# Reading an antibody interface with ribosomal protein L29

The target was 50S ribosomal protein L29 from an unclassified Candidatus Peregrinibacteria, and the binder was an antibody Fv.

Target sequence: MAESKIKQLVENAAFLTQDQKAKMLRLTAKMTPEKLTQIEQFFENTQRDIADMIRVQNAKRQKITSKNG

Starting design: VH: QVQLQQSGAEVKKPGESLKISCEASGYSLEYLLIGWVRQMPGKGLEWMGIILLYYGGTRYSPPFQGQVTITADRSITTAYLEWSSLKASDTAMYYCARSNLRQSYFWFDPWGQGTLVTVSS VL: DIQMTQSPDSLAVSLGERATINCESSQTSSSSGLISLFSAWYQQKPGQPPKLLISWLDTRASGVPDRFSGSGSGTSFTLTISSLQAEDVAVYYCQQSLKSPRTFGQGTRLEIK

Predicted structure:
């Protein structure tokens, strides 16, 4: 069975908890195609923003690793 | 108990530089986001920007882009808000607030106690 | 930028009665039709920092009393305090996070009548 684009985006969203993912899947199952497109774009944009923020410093992590509990 | 501790109140003159701090405790470092919010006297809340503390990546609200600099020192889990040249209109309360990359990316909880900055001749 | 407008700017409500604060987006484009889903409410008591009350339209933050609830759809959403208590005197702010930059409403001052 082919998975929908929205299901994959929600399941892979690093910025959601498991409970939030479950809520989003239930909500998106009832959305119009227009709203689904908006949510998909929002998830993609959010993931891109997070990735950009991470990418800036990845090369410097290897020199000084700071773990703080 | 997770807490944000901000540096103390500041009284400055126009043209002076300033760097205020927000120290986070009790957090996993990698997912920690610190945002800065301005509240001018008698006014509402204004989103300034955010830093992903471990990685150093930032995002600014457009009115604040180029007006302030947000930085971090991940060795002491501290974010900073910095002005190179203060203006009288920078007089305000400045809050830091925590967001978490995996749980609360879109909103802030908790907030620091605030740092009052007064800029006057 | 999306501007969020709260109404009313201030209100006075008797102890034990219902208080209702509305928040509304300045934009009505199709891309803003989900603002209420990505919304939050904050409470700021006199001399204190803001405190998160409601996120995801209707999810109460930990420790927030049941008398606080959120509702709405599209570009409009509401904070309701079902039975006002003396400690609820504060300024209340809405926030949207659907479109960058995230923005706050102008605030609503709530007082005891």
């Amino acid at each position: 069975m082919a998975e929908s684009k929205i299901k994959q985006l929600v399941e892979n969203a690093a910025f959601l908890t498991q409970d939030q993912k479950a809520k989003m899947l239930r909500l998106t199952a009832k959305m119009t195609p227009e709203k689904l497109t908006q949510i998909e774009q929002f998830f993609e944009n959010t993931q891109r923003d997070i990735a950009d923020m991470i990418r800036v410093q990845n090369a410097k992590r290897q020199k000084i690793t700071s773990k703080n509990g | 108990q997770v807490q944000l501790q901000q540096s103390g109140a500041e009284v400055k003159k126009p043209g002076e530089s300033l760097k205020i701090s927000c120290e986070a405790s009790g957090y996993s470092l990698e997912y920690l986001l610190i945002g800065w919010v301005r509240q001018m006297p008698g006014k509402g809340l204004e989103w300034m920007g955010i830093i992903l503390l471990y990685y150093g990546g930032t995002r600014y609200s457009p009115p604040f882009q180029g007006q302030v600099t947000i930085t971090a020192d991940r060795s002491i889990t501290t974010a900073y808000l910095e002005w190179s040249s203060l203006k009288a209109s920078d007089t305000a309360m400045y809050y830091c607030a925590r967001s978490n990359l995996r749980q609360s990316y879109f909103w802030f909880d908790p907030w620091g106690q605030g740092t009052l900055v007064t800029v006057s001749s | 930028d999306i501007q969020m407008t709260q109404s009313p700017d201030s209100l006075a409500v008797s102890l034990g009665e219902r208080a209702t604060i509305n928040c509304e987006s300045s934009q009505t484009s199709s891309s803003s039709g989900l603002i209420s889903l990505f919304s939050a409410w904050y409470q700021q008591k006199p001399g204190q920092p803001p405190k998160l009350l409601i996120s995801w339209l209707d999810t109460r933050a930990s420790g927030v009393p049941d008398r606080f609830s959120g509702s709405g759809s599209g570009t409009s959403f509401t904070l309701t305090i079902s039975s006002l208590q003396a400690e609820d005197v504060a300024v209340y702010y809405c926030q949207q996070s659907l479109k960058s930059p995230r923005t706050f409403g102008q605030g609503t001052r709530l007082e005891i009548k």

Residues are numbered sequentially along each chain, not by an antibody convention. All structures and binding effects described here were computed, not measured.

The site was mostly helical, with loop residues around target Phe15. The light chain lay chiefly against target residues from Leu16 to Phe42, while the heavy chain reached from target Phe15 across to the stretch between Phe42 and Gln57. Each mutant was built on, and compared with, the best design so far, called the baseline.

## 1. Light-chain Ser97→Gly

Light-chain Ser97→Gly left predicted affinity about the same. This CDR-L3 serine had only grazed target Phe42, and glycine made no lasting contact, so there was probably little to lose. The starting design remained the baseline.

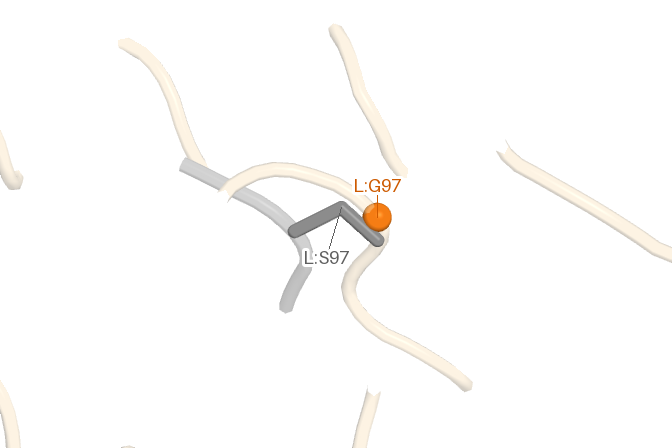
Light-chain Ser97→Gly, with the old side chain gray and the new residue orange; target residues, blue in other close-ups, are too distant to appear. These views use one predicted model apiece and draw its polar contacts as dashes; some don't hold up in repeat predictions, and the text doesn't count them.

## 2. Light-chain Ser31→Val + Leu98→Phe

Light-chain Ser31→Val + Leu98→Phe came out ahead in the prediction and became the baseline. In CDR-L1, valine rested against target Gln38, which serine had hardly reached. In CDR-L3, phenylalanine took over leucine's contact with target Phe42, pairing aromatic rings.

Added nonpolar surface may have helped at either position, but neither substitution was tried alone. The binder also shifted, losing the backbone hydrogen bond from light-chain Ser30 to target Gln38 and the contact of light-chain Leu37 with target Met24.

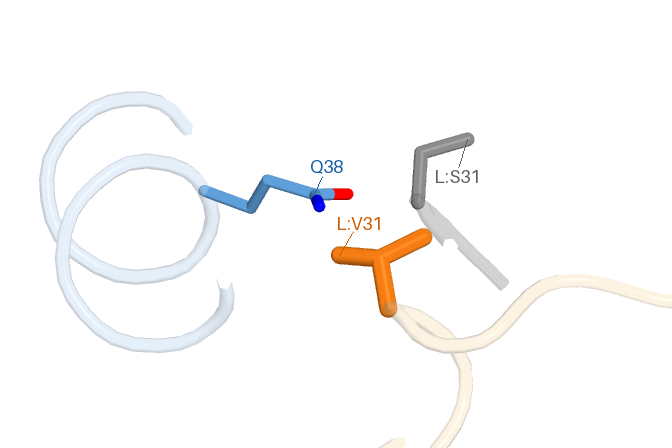
Light-chain Ser31→Val beside target Gln38.

## 3. Heavy-chain Thr58→Arg + light-chain Leu34→Val

Heavy-chain Thr58→Arg + light-chain Leu34→Val finished level in the prediction and was not kept. In CDR-H2, threonine had brushed target Met53, whereas arginine brought its positive charge near target Lys60. In CDR-L1, the smaller valine preserved leucine's packing against target Met31 and Ile39. Any charge repulsion was apparently minor or offset.

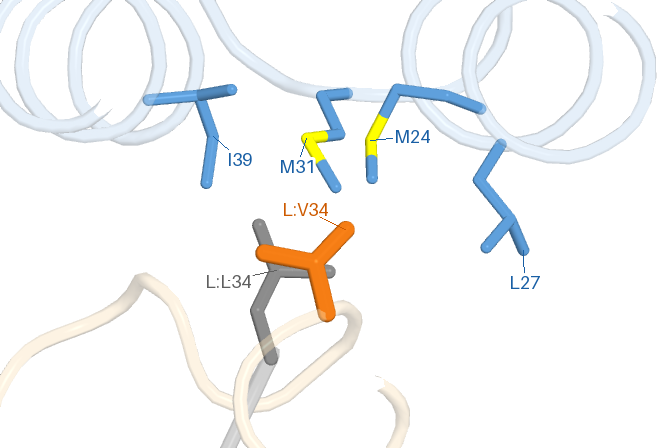
Light-chain Leu34→Val among target Met24, Leu27, Met31 and Ile39.

## 4. Light-chain Leu37→Gln

Predicted affinity increased with light-chain Leu37→Gln, which was carried forward. Leucine at this CDR-L1 position had lain against target Lys23, and glutamine reached target Leu27 as well. Glutamine is longer and ends in a polar amide, which plausibly suited a spot where a charged side chain adjoined a hydrophobic one.

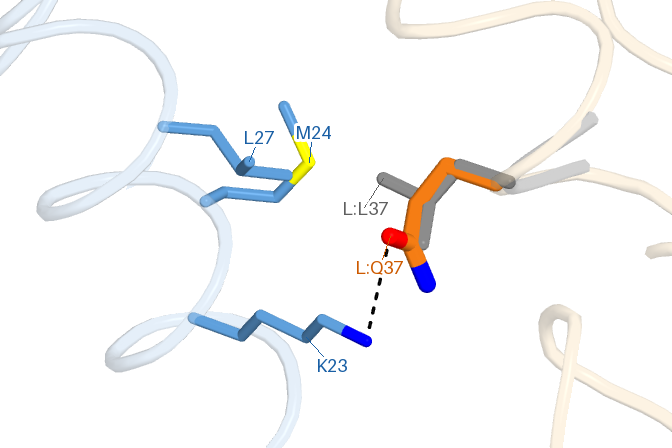
Light-chain Leu37→Gln with target Lys23, Met24 and Leu27.

## 5. Heavy-chain Thr58→Asn

Heavy-chain Thr58→Asn made no appreciable difference to predicted affinity, so the baseline stood. Both small polar residues only skimmed target Met53, which suggested that this CDR-H2 side chain contributed little.

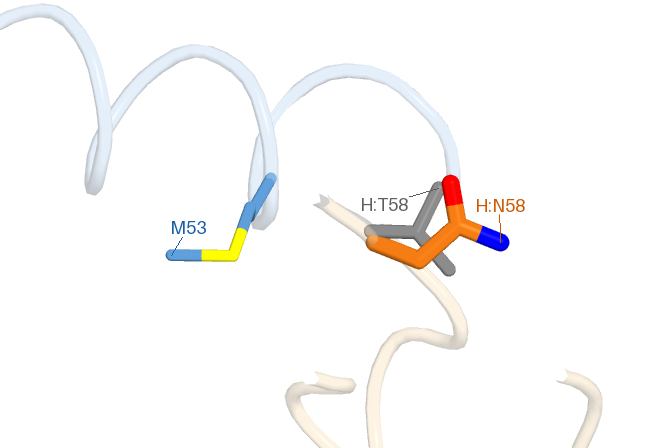
Heavy-chain Thr58→Asn near target Met53.

## 6. Heavy-chain Ile50→Leu + Tyr55→Glu

With heavy-chain Ile50→Leu + Tyr55→Glu, predicted affinity decreased, and both CDR-H2 substitutions were dropped. Heavy-chain position 50 stayed at the fringe of target Met53. Heavy-chain Tyr55 had packed against target Ile54 and Gln57, but glutamate scarcely met either. Elsewhere, heavy-chain Phe106 lost its packing with target Thr46, and light-chain Gln37 with target Lys23.

A carboxylate is a poor replacement for a ring beside isoleucine, making glutamate the likelier cause, though the pair was never separated.

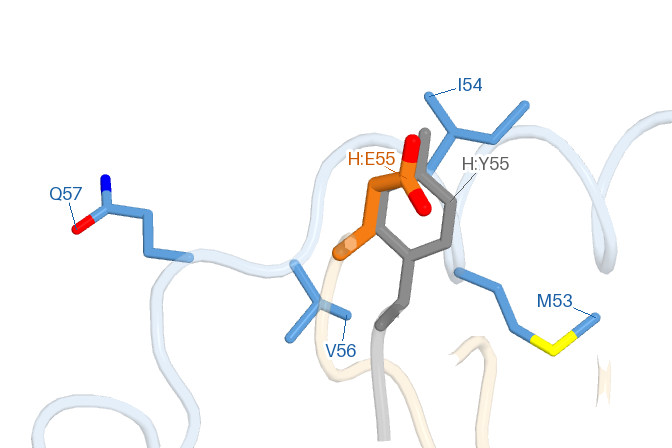
Heavy-chain Tyr55→Glu with target Met53, Ile54, Val56 and Gln57.

## 7. Heavy-chain Tyr105→Phe

Heavy-chain Tyr105→Phe roughly tied with the baseline in the prediction and was not adopted. Either CDR-H3 ring lay against target Phe15, Thr46 and Ile50, so the tyrosine hydroxyl appeared dispensable. Nearby, heavy-chain Leu52 gained packing with target Ile54, while heavy-chain Phe106 lost it with target Thr46.

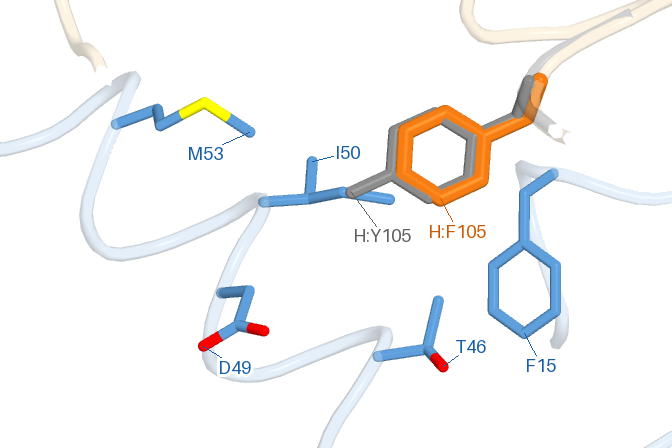
Heavy-chain Tyr105→Phe with target Phe15, Thr46, Asp49, Ile50 and Met53.

## 8. Heavy-chain Phe106→Ile

Heavy-chain Phe106→Ile came out behind in the prediction and was discarded. The CDR-H3 phenylalanine had nestled against target Phe15, Phe42 and Thr46, whereas isoleucine made only glancing contact with the target rings. Other contacts rearranged in both chains.

Because this substitution stood alone, the loss could be traced to it. Hydrophobicity seemed insufficient here, probably because a short, branched side chain could not span the space a flat ring had filled.

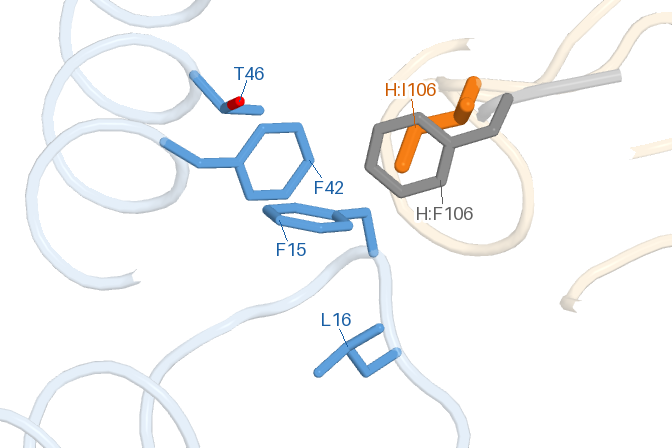
Heavy-chain Phe106→Ile among target Phe15, Leu16, Phe42 and Thr46.

## 9. Light-chain Ser30→Gln

Predicted affinity held steady with light-chain Ser30→Gln, and the baseline was retained. Both CDR-L1 residues sat at the edge of target Gln38. Light-chain Ser32 gained a backbone hydrogen bond to that residue, without evident benefit.

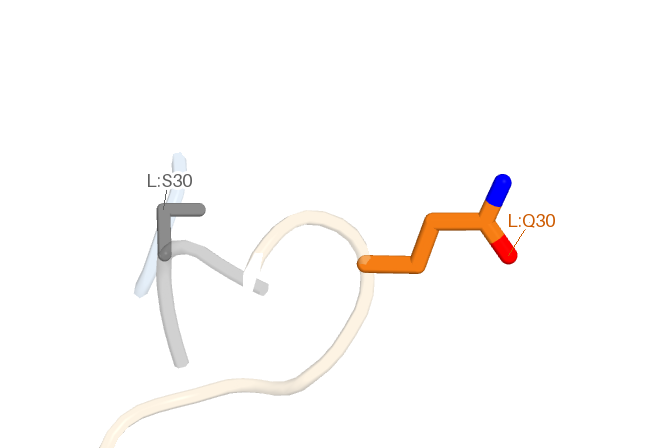
Light-chain Ser30→Gln, with the old binder overlaid on the new pose and no target residue near enough to draw.

## 10. Heavy-chain Arg102→Tyr + Tyr105→Gly

Heavy-chain Arg102→Tyr + Tyr105→Gly came out far behind in the prediction and was rejected. At CDR-H3 position 102, both residues merely skirted the target loop from Ala14 to Thr17. Glycine at position 105 gave up the ring's packing against target Phe15, Thr46 and Ile50. Heavy-chain Leu33 and Phe106 also lost packing, with target Met53 and Thr46 respectively.

Since phenylalanine had been tolerated in mutant 7, removing the ring was the likeliest explanation, although a cost from position 102 could not be excluded.

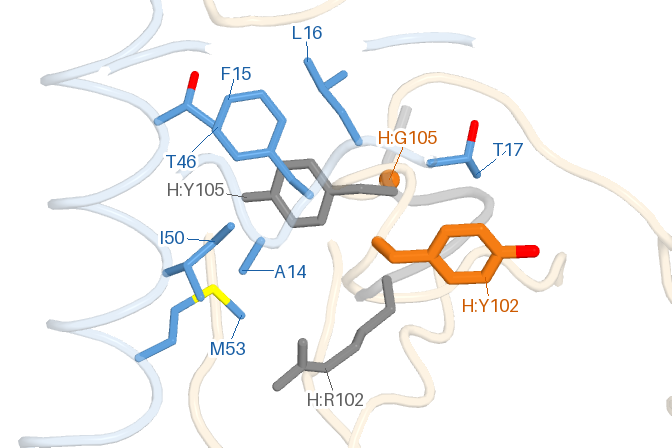
Heavy-chain Arg102→Tyr + Tyr105→Gly with target Ala14 to Thr17, Thr46, Ile50 and Met53.

## 11. Heavy-chain Leu52→Arg + light-chain Trp56→Asn

Predicted affinity decreased sharply with heavy-chain Leu52→Arg + light-chain Trp56→Asn, so neither was kept. In CDR-H2, arginine still lay against target Met53, as leucine had. In CDR-L2, tryptophan had covered target Leu16, Gln20 and Met24, while asparagine offered only a backbone hydrogen bond to target Lys23.

Losing the broad indole surface probably hurt, but so might placing a charge beside methionine. This mutant could not distinguish the two.

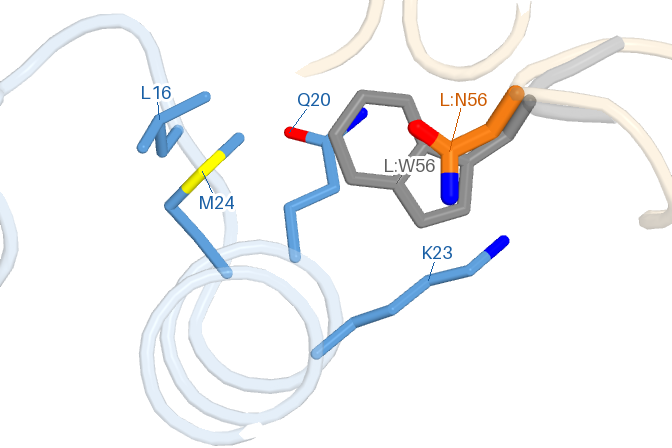
Light-chain Trp56→Asn with target Leu16, Gln20, Lys23 and Met24.

## 12. Heavy-chain Leu33→Tyr + Arg59→Tyr

Heavy-chain Leu33→Tyr + Arg59→Tyr fell far behind in the prediction, leaving the baseline in place. In CDR-H1, tyrosine maintained leucine's contact with target Met53. In CDR-H2, arginine had formed a salt bridge with target Asp49 and leaned on target Met53; its replacement only brushed the methionine.

Arginine combines a positive tip with a hydrocarbon stem, so it probably suited this acidic and nonpolar patch better. The extra bulk at heavy-chain position 33 may also have contributed.

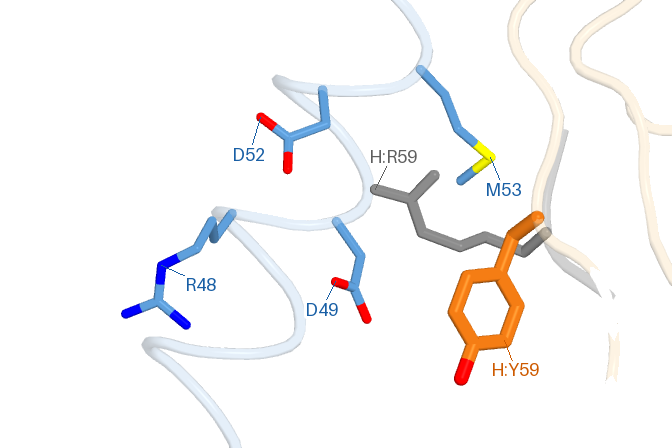
Heavy-chain Arg59→Tyr with target Arg48, Asp49, Asp52 and Met53.

## 13. Heavy-chain Thr58→Val

Heavy-chain Thr58→Val was neutral in the prediction and was set aside. Valine, similar to threonine in shape, remained marginal to target Met53. Charged, polar and nonpolar replacements had now all been tolerated, consistent with a peripheral position.

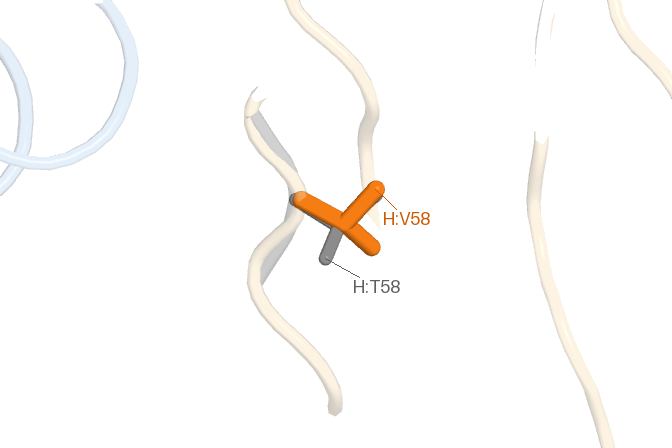
Heavy-chain Thr58→Val, with no target residue within drawing distance.

## 14. Heavy-chain Leu52→Met

After heavy-chain Leu52→Met, predicted affinity was essentially unchanged, and leucine stayed. The flexible methionine kept the CDR-H2 contact with target Met53 and extended to target Ile54. The contacts did not explain why the wider reach brought no gain.

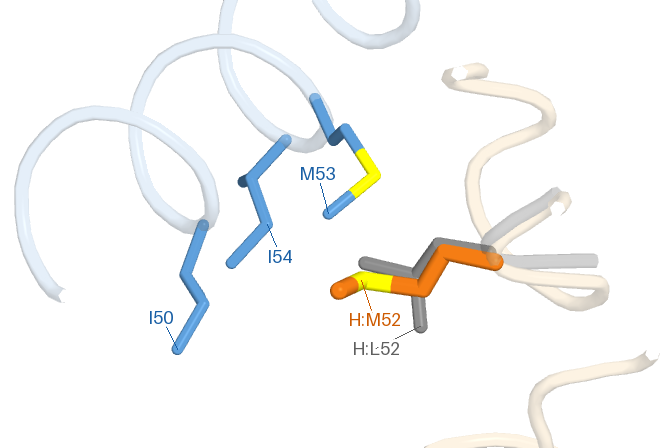
Heavy-chain Leu52→Met beside target Ile50, Met53 and Ile54.

## 15. Light-chain Gly33→Pro

Light-chain Gly33→Pro increased predicted affinity and entered the baseline. Glycine had made no persistent target contact, but proline settled against target Lys35, Gln38 and Ile39. Its ring adds nonpolar surface and restricts the backbone, so it may have both filled a gap and steadied CDR-L1.

Light-chain Lys99 also gained a hydrogen bond to target Gln38, and heavy-chain Leu52 reached target Ile54. The salt bridge between light-chain Asp58 and target Lys23 was lost.

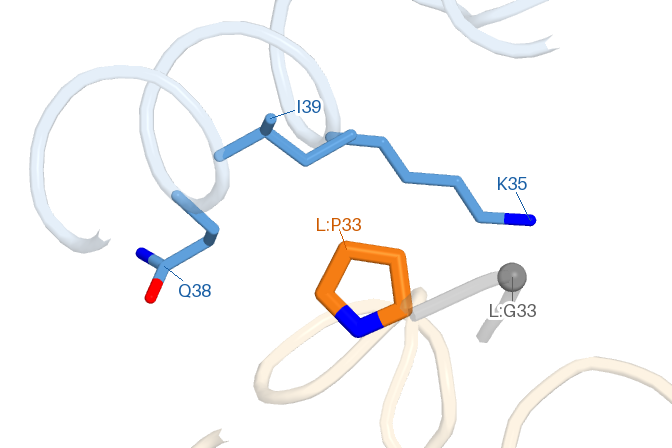
Light-chain Gly33→Pro with target Lys35, Gln38 and Ile39, the old binder overlaid on the new pose.

## 16. Heavy-chain Leu101→Ile + Phe106→Leu

Heavy-chain Leu101→Ile + Phe106→Leu came out behind in the prediction and was not retained. CDR-H3 position 101 still met target Ile50. Leucine at position 106 only grazed target Phe42, where phenylalanine had engaged target Phe15, Phe42 and Thr46. Light-chain Asp58 regained its salt bridge, while light-chain Lys99 lost its hydrogen bond. The echo of mutant 8 pointed to the missing ring, although the other substitution was not tested alone.

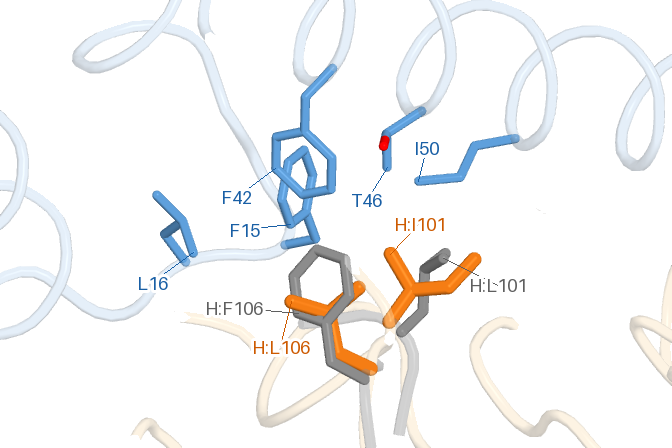
Heavy-chain Leu101→Ile + Phe106→Leu with target Phe15, Leu16, Phe42, Thr46 and Ile50.

## The final design

Mutant 15 was the best overall and came out far ahead of the start in the prediction. It carried light-chain Ser31→Val + Gly33→Pro + Leu37→Gln + Leu98→Phe. Its confidently modelled interface included a hydrogen bond from light-chain Gln37 to target Lys23, and salt bridges from heavy-chain Arg59 to target Asp49 and Asp52.

Final sequence: VH: QVQLQQSGAEVKKPGESLKISCEASGYSLEYLLIGWVRQMPGKGLEWMGIILLYYGGTRYSPPFQGQVTITADRSITTAYLEWSSLKASDTAMYYCARSNLRQSYFWFDPWGQGTLVTVSS VL: DIQMTQSPDSLAVSLGERATINCESSQTSSVSPLISQFSAWYQQKPGQPPKLLISWLDTRASGVPDRFSGSGSGTSFTLTISSLQAEDVAVYYCQQSFKSPRTFGQGTRLEIK

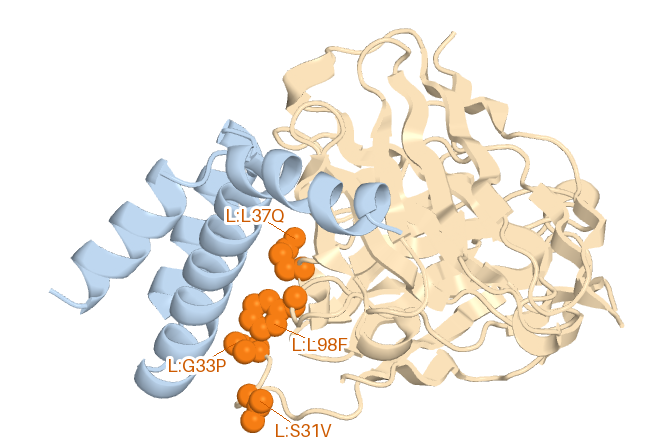
The final complex, with the target pale blue, the binder pale orange and side chains that differ from the start as orange spheres.

## What this target wants from a binder

The predictions favored an aromatic core: heavy-chain Phe106 against target Phe15 and Phe42, tyrosine or phenylalanine at heavy-chain 105 against target Thr46 and Ile50, and light-chain Trp56 over target Leu16 and Met24. They also favored keeping heavy-chain Tyr55 by target Ile54, heavy-chain Arg59 by the target aspartates, and leucine or methionine at heavy-chain 52 by target Met53. Of these, only the need for heavy-chain Phe106 was shown by a lone substitution.

The predicted gains came from the light chain: proline at 33 against the target helix, glutamine at 37 beside target Lys23 and Leu27, and, as a pair, valine at 31 with phenylalanine at 98.

The predictions argued against trading the core rings for smaller side chains and, less directly, against removing the salt-bridging arginine or adding charge at heavy-chain 52 or 55. Changes at heavy-chain 58 and light-chain 30 and 97 offered little predicted benefit.